Scientist: The target is a PCI domain-containing protein from Candidatus Lokiarchaeota archaeon, and the binder is a 64-residue minibinder.

Target sequence: MVDNQIQAKVILFHRKMNTEQFVKELSSAQSFMAEEEYEKALEVLYNLREIEKKGDFDYSLTHKLYQLISNSESLLNQQKILGILKKFESQREKIAFDSLSKILKDENNFSLESGTIRREIEMLILRGKVNYKIQGDSLIL

Starting binder: REEIKRALFELYRKYPEVRSELSWFYFALDFLPDLPLEILKERVREEFERSGNPAFRELLRYFE

Predicted starting complex, target first:
């Protein structure tokens, strides 16, 4: 065996382990998402994003990473918004998106623009998770 | 659908100022696979009218 073959195997081993670890971490984040533990999923995914910025990873892995980040952020937003809205169902018939934004920020340290909150609620309605209606700048519970 | 997701990925990186708006479409494609693409196209047009951001004009080209 020549030193060049050993060197080539060492290089391949490092790339395979690096890529293999990246894939394993993506799978771990997907498992957290399946368990609805979106904050834990995002911790893994944000760490991978920093690694991806410094590495030379395959396009499909980079795409998958950003897809999971985007979806996990939306799922977390929807989870938090739904939790707050369930509290208001028996207390109010109507709430403005600006008021909901302030409540999320002040009571949950969770800053979302009212437009983003509107978009996440529209998705919850489309997904059939709630039966609310949107009227102008307000949500009808 | 996969072509639109690839476009979203590229636009997500290129236009960070509208990532929240782009994420909505990404999520819709993954979680509402039966939603007619014409509804998504109309929503992209609305986002372009609201913001003026070129990301949405570029995205519209994929809803032929």
């Amino acid at each position: 065996m020549v030193d060049n073959q050993i060197q080539a195997k060492v290089i391949l081993f490092h790339r395979k382990m690096n890529t293999e670890q990246f894939v394993k971490e993506l799978s771990s984040a997907q498992s957290f998402m399946a368990e609805e533990e979106y904050e834990k999923a995002l911790e893994v995914l944000y760490n991978l994003r920093e690694i991806e910025k410094k590495g030379d990873f395959d396009y499909s892995l980079t795409h998958k990473l950003y897809q999971l980040i985007s979806n996990s952020e939306s799922l977390l937003n929807q989870q938090k918004i739904l939790g707050i809205l369930k509290k208001f169902e028996s207390q109010r018939e109507k709430i403005a998106f600006d008021s909901l934004s302030k409540i999320l920020k002040d009571e949950n340290n969770f800053s979302l623009e009212s437009g983003t909150i509107r978009r996440e609620i529209e998705m919850l309605i489309l997904r059939g998770k709630v039966n609310y209606k949107i009227q102008g700048d307000s949500l009808i519970l | 659908r996969e072509e639109i997701k690839r476009a979203l990925f590229e636009l997500y990186r290129k236009y960070p100022e509208v990532r929240s708006e782009l994420s909505w479409f990404y999520f819709a494609l993954d979680f509402l696979p039966d939603l007619p693409l014409e509804i998504l196209k109309e929503r992209v047009r609305e986002e372009f009218e609201r913001s003026g951001n070129p990301a949405f004009r570029e995205l519209l080209r994929y809803f032929e």

Colleague: Nothing here is measured: the structures are computed, and the effect of each mutation is inferred from how a structure prediction model rates the interface.

Scientist: Take the first mutant, E10P with Y12D, both in the binder's helix 1. Do these mutations favour or disfavour binding to the target?

Colleague: They disfavour it, and the predicted loss is large, so the starting sequence stays the working design. Before the change, the binder's E10 hydrogen-bonds to the target's Y59 and rests against it, while Y12 sits only at the fringe of the target's Y66, S70 and E73. Afterwards the model can't settle on a way to dock the binder, so there are no new contacts to trust. Proline fits poorly inside a helix, which may be part of the trouble, but the two mutations aren't separated.

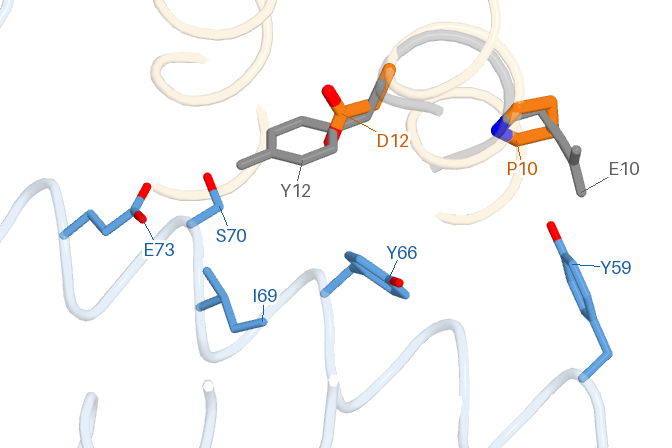
Close-up of E10P and Y12D, with the old side chains in gray, the new ones in orange and the target's Y59, Y66, I69, S70 and E73 in blue. Only one of the repeated predictions is pictured each time, with dashes for its possible hydrogen bonds; the description keeps to bonds found in a majority of the models.

Scientist: I'm thinking about E21A, in helix 2 of the binder. Worth it?

Colleague: Probably, yes. A gain in binding is predicted, and A21 joins the working design. That's surprising at first, because E21 makes a salt bridge with the target's R119, and alanine keeps only a light contact with it. The binder's S20 also loses its hydrogen bond to R119. But E47, in helix 3, now forms a salt bridge with that same arginine, and Y12 gains contact with the target's S70. My inference is that R119 still has its charge partner, just a different one.

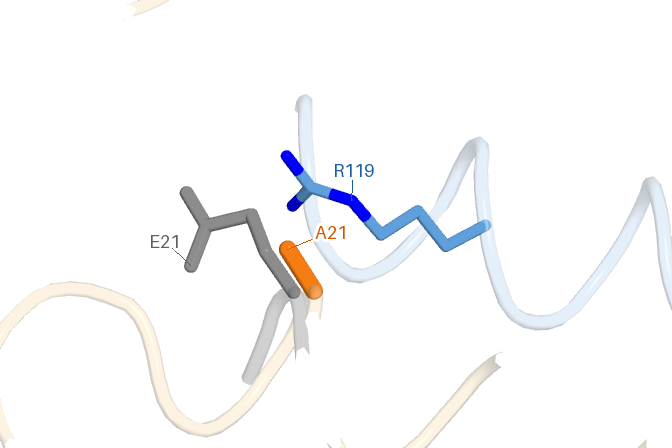
Close-up of E21A beside the target's R119.

Scientist: Next, F9Y in helix 1 together with S20P at the start of helix 2. Do they weaken or strengthen binding?

Colleague: They strengthen it, by prediction, and both are carried forward. F9 already nestles among the target's Y59, T62, H63 and Y66. Y9 keeps all four neighbours and adds a hydrogen bond to T62. At position 20, serine's hydrogen bond to the target's T116 disappears, and proline only grazes T116 and R119. The likely benefit is at position 9, where tyrosine keeps the aromatic ring and adds a polar group, but the pair was only tried together.

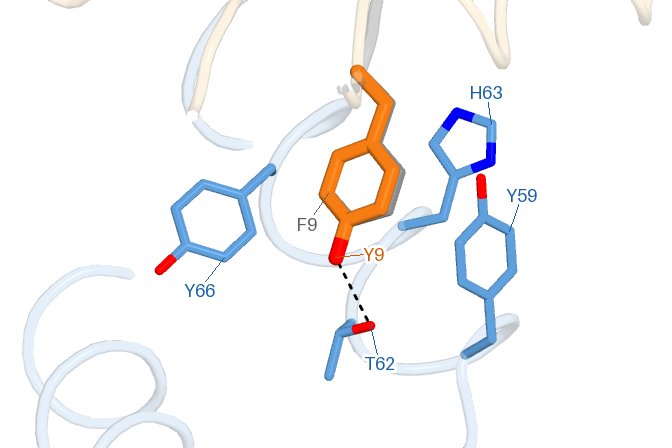
Close-up of F9Y with the target's Y59, T62, H63 and Y66.

Scientist: Now a mutant of that design with Y9G and D30N, the second one in helix 2. Does binding rise?

Colleague: No, it falls, and the predicted drop is large. The working design is unchanged. Y9 has the contacts we just went through, and D30 hydrogen-bonds to the target's Q67 and N71. With both replaced, the model again finds no dependable placement for the binder. Glycine has no side chain to fill the space between those target residues, which plausibly hurts, though D30N could share the blame.

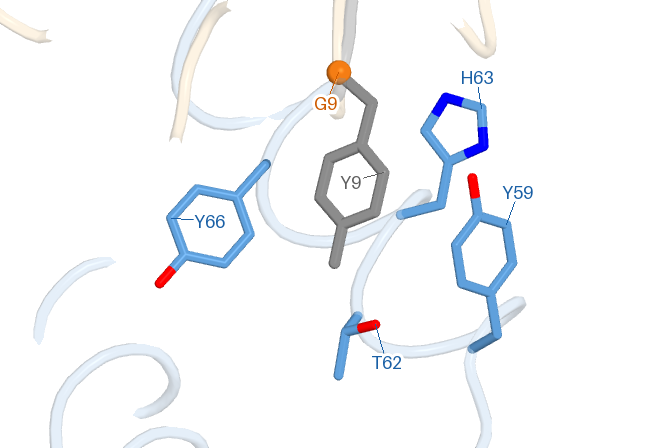
Close-up of Y9G, with the mutant laid onto the earlier design's pose, near the target's Y59, T62, H63 and Y66.

Scientist: True or false: with K5Y, in helix 1, the binder no longer binds the target as well as the working design.

Colleague: False; it's predicted to bind better, and Y5 is kept. K5 hardly meets the target's H63 and Q67, whereas Y5 lies against H63. Nearby, the binder's R6 now rests on the target's Y59, and Y26 also reaches H63. There's a price: E10 loses its hydrogen bond to Y59, and W24 loses one to the backbone of R119. This mutation was made alone, so the gain belongs to it. An aromatic ring probably suits the ring of H63 better than a flexible, charged lysine does.

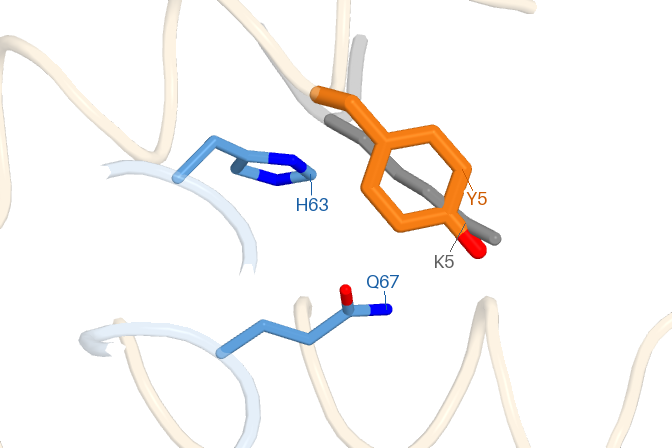
Close-up of K5Y with the target's H63 and Q67.

Scientist: What about P20N with D30N, both in helix 2? Favourable or not?

Colleague: Unfavourable, with a large predicted loss, so P20 and D30 stay. The contacts don't explain it. N20 gains hydrogen bonds to the target's T116 and R119, N30 keeps those to Q67 and N71, and W24 regains its bond to the backbone of R119. The only listed loss is F27's contact with N71. Asparagine does lack aspartate's negative charge, but whether that matters here can't be told from this pair.

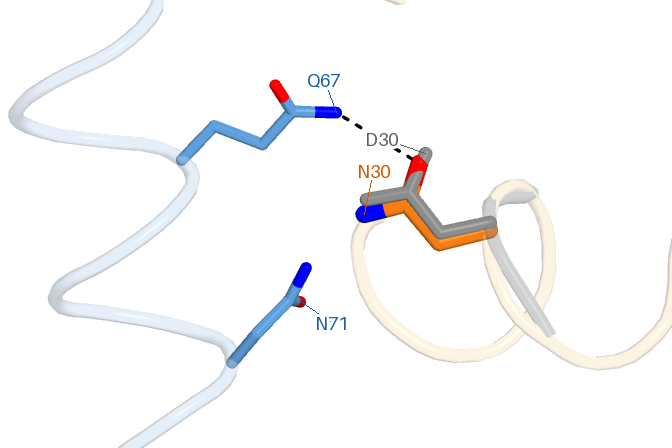
Close-up of D30N with the target's Q67 and N71.

Scientist: Then a triple mutant: F27M in helix 2, N53H in a loop and Y62G in helix 4. Worth trying?

Colleague: Probably, yes. Predicted binding improves, and all three enter the working design. F27 covers a greasy stretch of the target: N71, S74, L75, Q78, M123 and R127. M27 keeps all of those except Q78. Positions 53 and 62 have no steady contact with the target before or after, and Y26 loses its hydrogen bond to H63. So the contacts don't show where the gain comes from. They do suggest that methionine, also nonpolar, can stand in for phenylalanine at 27.

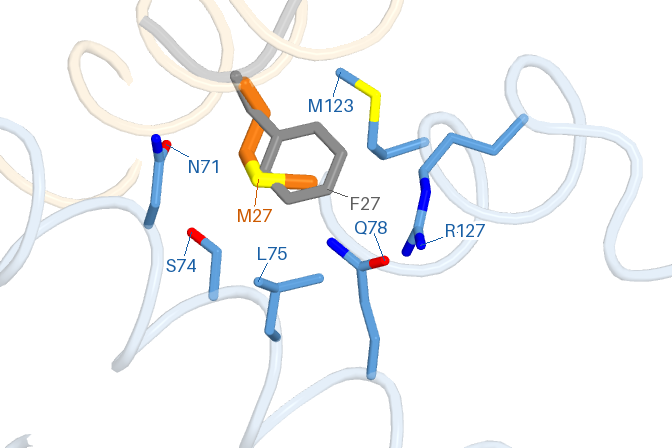
Close-up of F27M with the target's N71, S74, L75, Q78, M123 and R127.

Scientist: Does R6I in helix 1, combined with L32Y in the loop after helix 2, weaken or strengthen binding?

Colleague: It weakens it, by prediction, so neither mutation is kept. R6 rests on the target's Y59, and I6 almost loses touch with it. L32 sits against M123, L126 and R127; Y32 gives up M123 but gains a hydrogen bond to the backbone of L126. Elsewhere, M27 loses R127 and F31 loses N71. The fading contact with Y59 may be one cause, but the two changes can't be pulled apart.

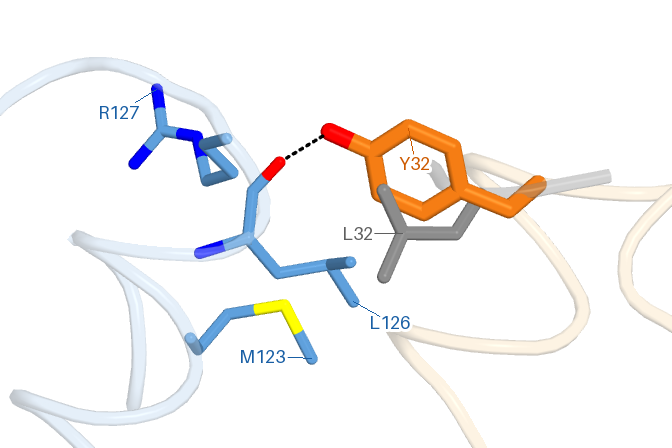
Close-up of L32Y with the target's M123, L126 and R127.

Scientist: Next is E2D, R19M and E47K, in helices 1, 2 and 3. Does binding rise with these?

Colleague: No, it falls, and by a lot in the prediction. The working design stands. E2's hydrogen bond to the target's Y59 is gone with aspartate. R19 sits near the target's R49, an unfavourable pairing of like charges, and M19 removes it. At 47, a salt bridge with R119 becomes two positive charges facing each other. That reversal is the most obvious suspect, though three mutations arrived at once.

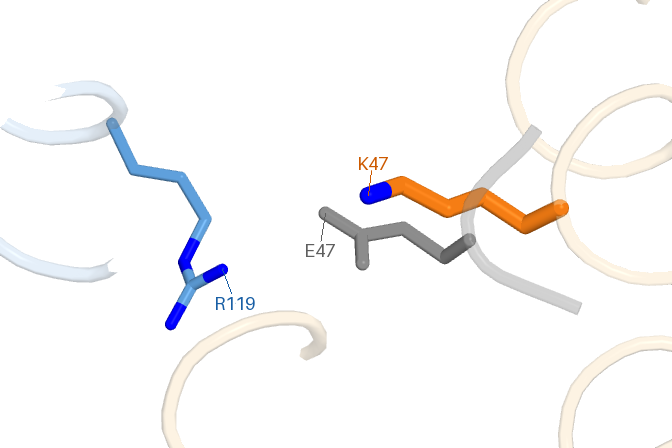
Close-up of E47K with the target's R119.

Scientist: True or false: with L32S alone, the binder binds less well than the working design.

Colleague: False; it's predicted to bind about equally well. With no gain, L32 stays. Serine keeps contact with the target's L126 but loses M123 and R127, while the binder's L35 picks up L126. That new contact may make up for some of the loss. Either way, this loop position seems to tolerate a small polar side chain.

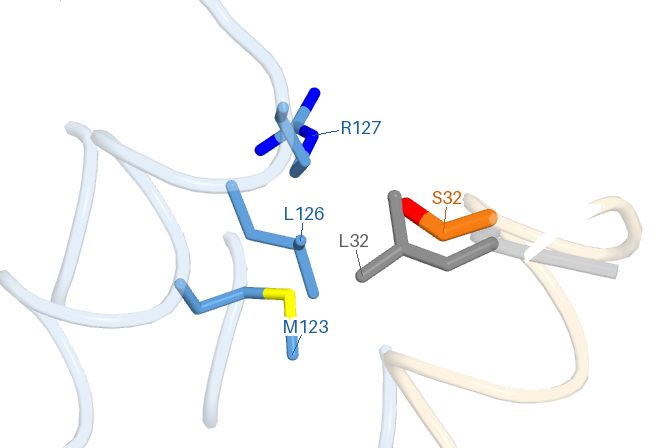
Close-up of L32S with the target's M123, L126 and R127.

Scientist: And A28S, in helix 2: does it favour binding?

Colleague: It neither favours nor disfavours it; the prediction is flat, and A28 stays. Alanine only brushes the target's M123, and serine does the same. Both side chains are small, so little changes at the surface.

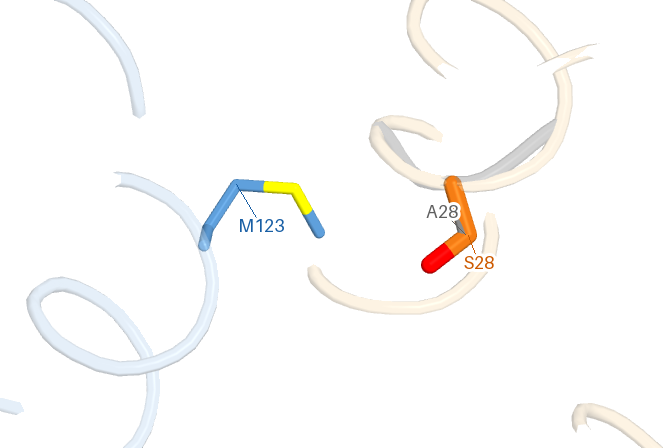
Close-up of A28S beside the target's M123.

Scientist: I'm considering R6A, P20F and L32H together. Worth it?

Colleague: Probably not; a large drop in binding is predicted, and the working design is unchanged. A6 barely reaches the target's Y59, where R6 rests on it. F20 still touches T116, and H32 swaps contacts with M123 and R127 for a hydrogen bond to the backbone of L126. R19 even gains a salt bridge with the target's E73. Against that, W24 loses L126 and Y26 loses H63. Alanine may simply be too short to cover Y59, but no single mutation can be blamed.

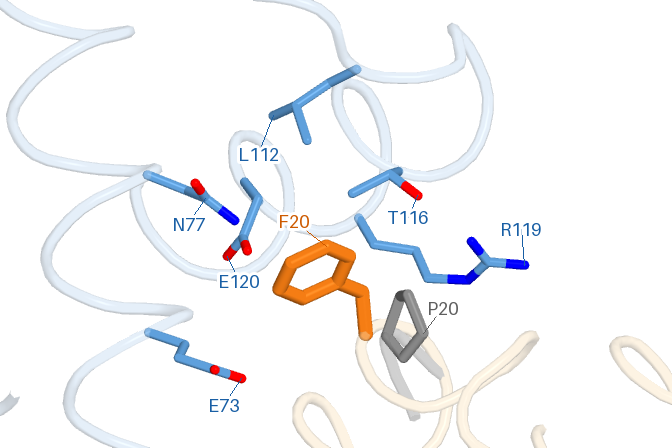
Close-up of P20F with the target's E73, N77, L112, T116, R119 and E120.

Scientist: How about R19A, R43Y and E47Q, the last two in helix 3? Weaker or stronger?

Colleague: Weaker, by prediction, so all three are dropped. R43 makes a salt bridge with the target's E122, and E47 makes one with R119. Y43 and Q47 still reach those residues, but through hydrogen bonds without the opposite charges. A19 does remove the like-charge pairing with R49, and P20 loses contact with T116. Losing two charge pairs is a reasonable explanation, though not an isolated one.

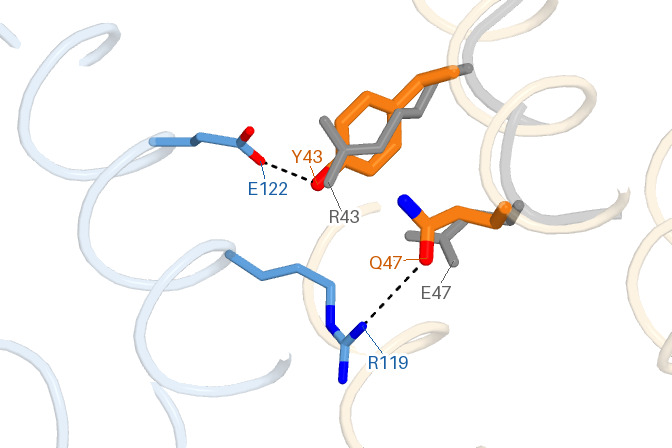
Close-up of R43Y and E47Q with the target's R119 and E122.

Scientist: Does binding rise after R6L on its own?

Colleague: No, it stays flat in the prediction, and R6 remains. Leucine rests on the target's Y59 just as arginine does. Since this mutation stands alone, it suggests that covering Y59 matters more here than carrying a positive charge.

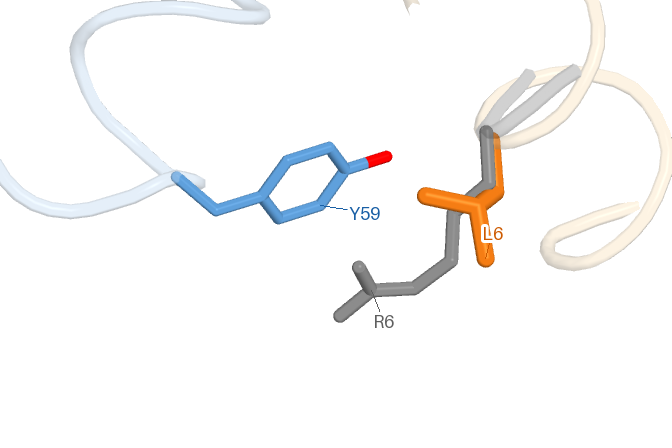
Close-up of R6L beside the target's Y59.

Scientist: True or false: with Y12N and A21E, the binder falls behind the working design.

Colleague: True, it's predicted to bind less well, and neither is kept. Y12 touches the target's Y66 and S70 and hydrogen-bonds to E73; N12 holds on to Y66 only. E21 brings back the salt bridge with R119, yet the mutant still loses. P20 also drops T116, and F31 drops N71. Asparagine, smaller and without a ring, probably covers less of the target, though A21E may contribute.

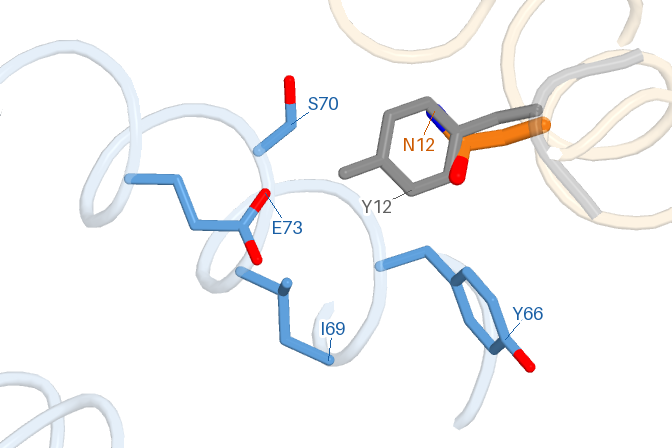
Close-up of Y12N with the target's Y66, I69, S70 and E73.

Scientist: And Y26G with A28L, both in helix 2: for or against binding?

Colleague: Against, with a large predicted loss, so Y26 and A28 stay. Y26 leans on the target's H63, Q67 and S70, while G26 barely meets Q67. L28 does gain contact with M123. Meanwhile Y9 loses its hydrogen bond to T62, Y12 loses S70 and R13 loses Y66. Removing a large aromatic side chain from the middle of the interface is the likelier cause, but the leucine isn't ruled out.

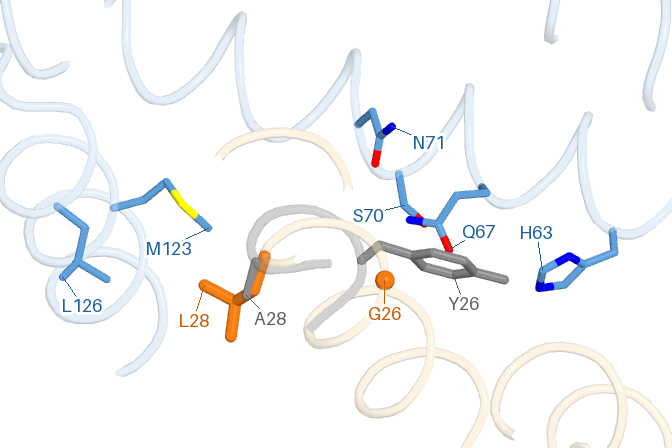
Close-up of Y26G and A28L with the target's H63, Q67, S70, N71, M123 and L126.

Scientist: So where does the working design end up?

Colleague: It carries K5Y, F9Y, S20P, E21A, F27M, N53H and Y62G, and it's the best of the series, predicted to bind far better than the starting binder.

Final binder: REEIYRALYELYRKYPEVRPALSWFYMALDFLPDLPLEILKERVREEFERSGHPAFRELLRGFE

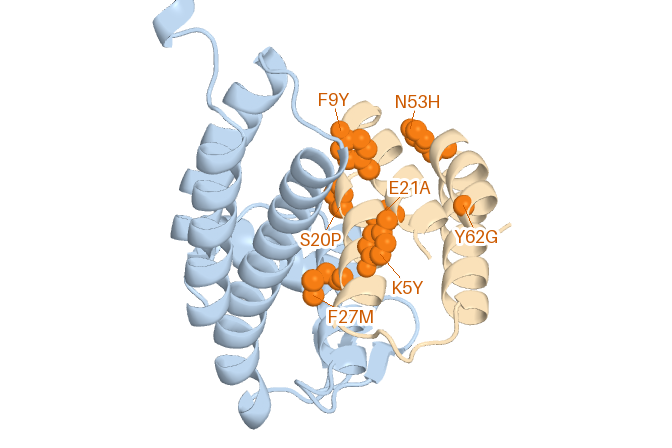
The whole final complex, with the target in pale blue, the binder in pale orange and the side chains that differ from the start as orange spheres.

Scientist: What does this target want from a binder, then?

Colleague: The predictions favor aromatic side chains along helix 1. Y5 and Y9 cover the target's Y59, T62, H63 and Y66, and Y12 extends that to S70 and E73. Position 6 should cover Y59: arginine and leucine do equally well, while isoleucine and alanine appear only in losing combinations. In helix 2, Y26 continues the aromatic surface, and W24, M27 and F31 supply nonpolar contact around N71, L75 and M123.

Charge matters at the edge. E47 suits the target's R119 and R43 suits E122, so keep those signs and avoid adding positive charge near R119. One acid there seems to be enough, since replacing E21 with alanine alone improves the prediction. D30 is best left as aspartate for now: D30N appears in two badly losing mutants, though never alone.

Positions 28 and 32 tolerate serine, so they offer little to gain from that swap. What to avoid is glycine at 9 or 26, and proline at 10 within helix 1. Those warnings come from combined mutations, so they're cautions rather than settled rules.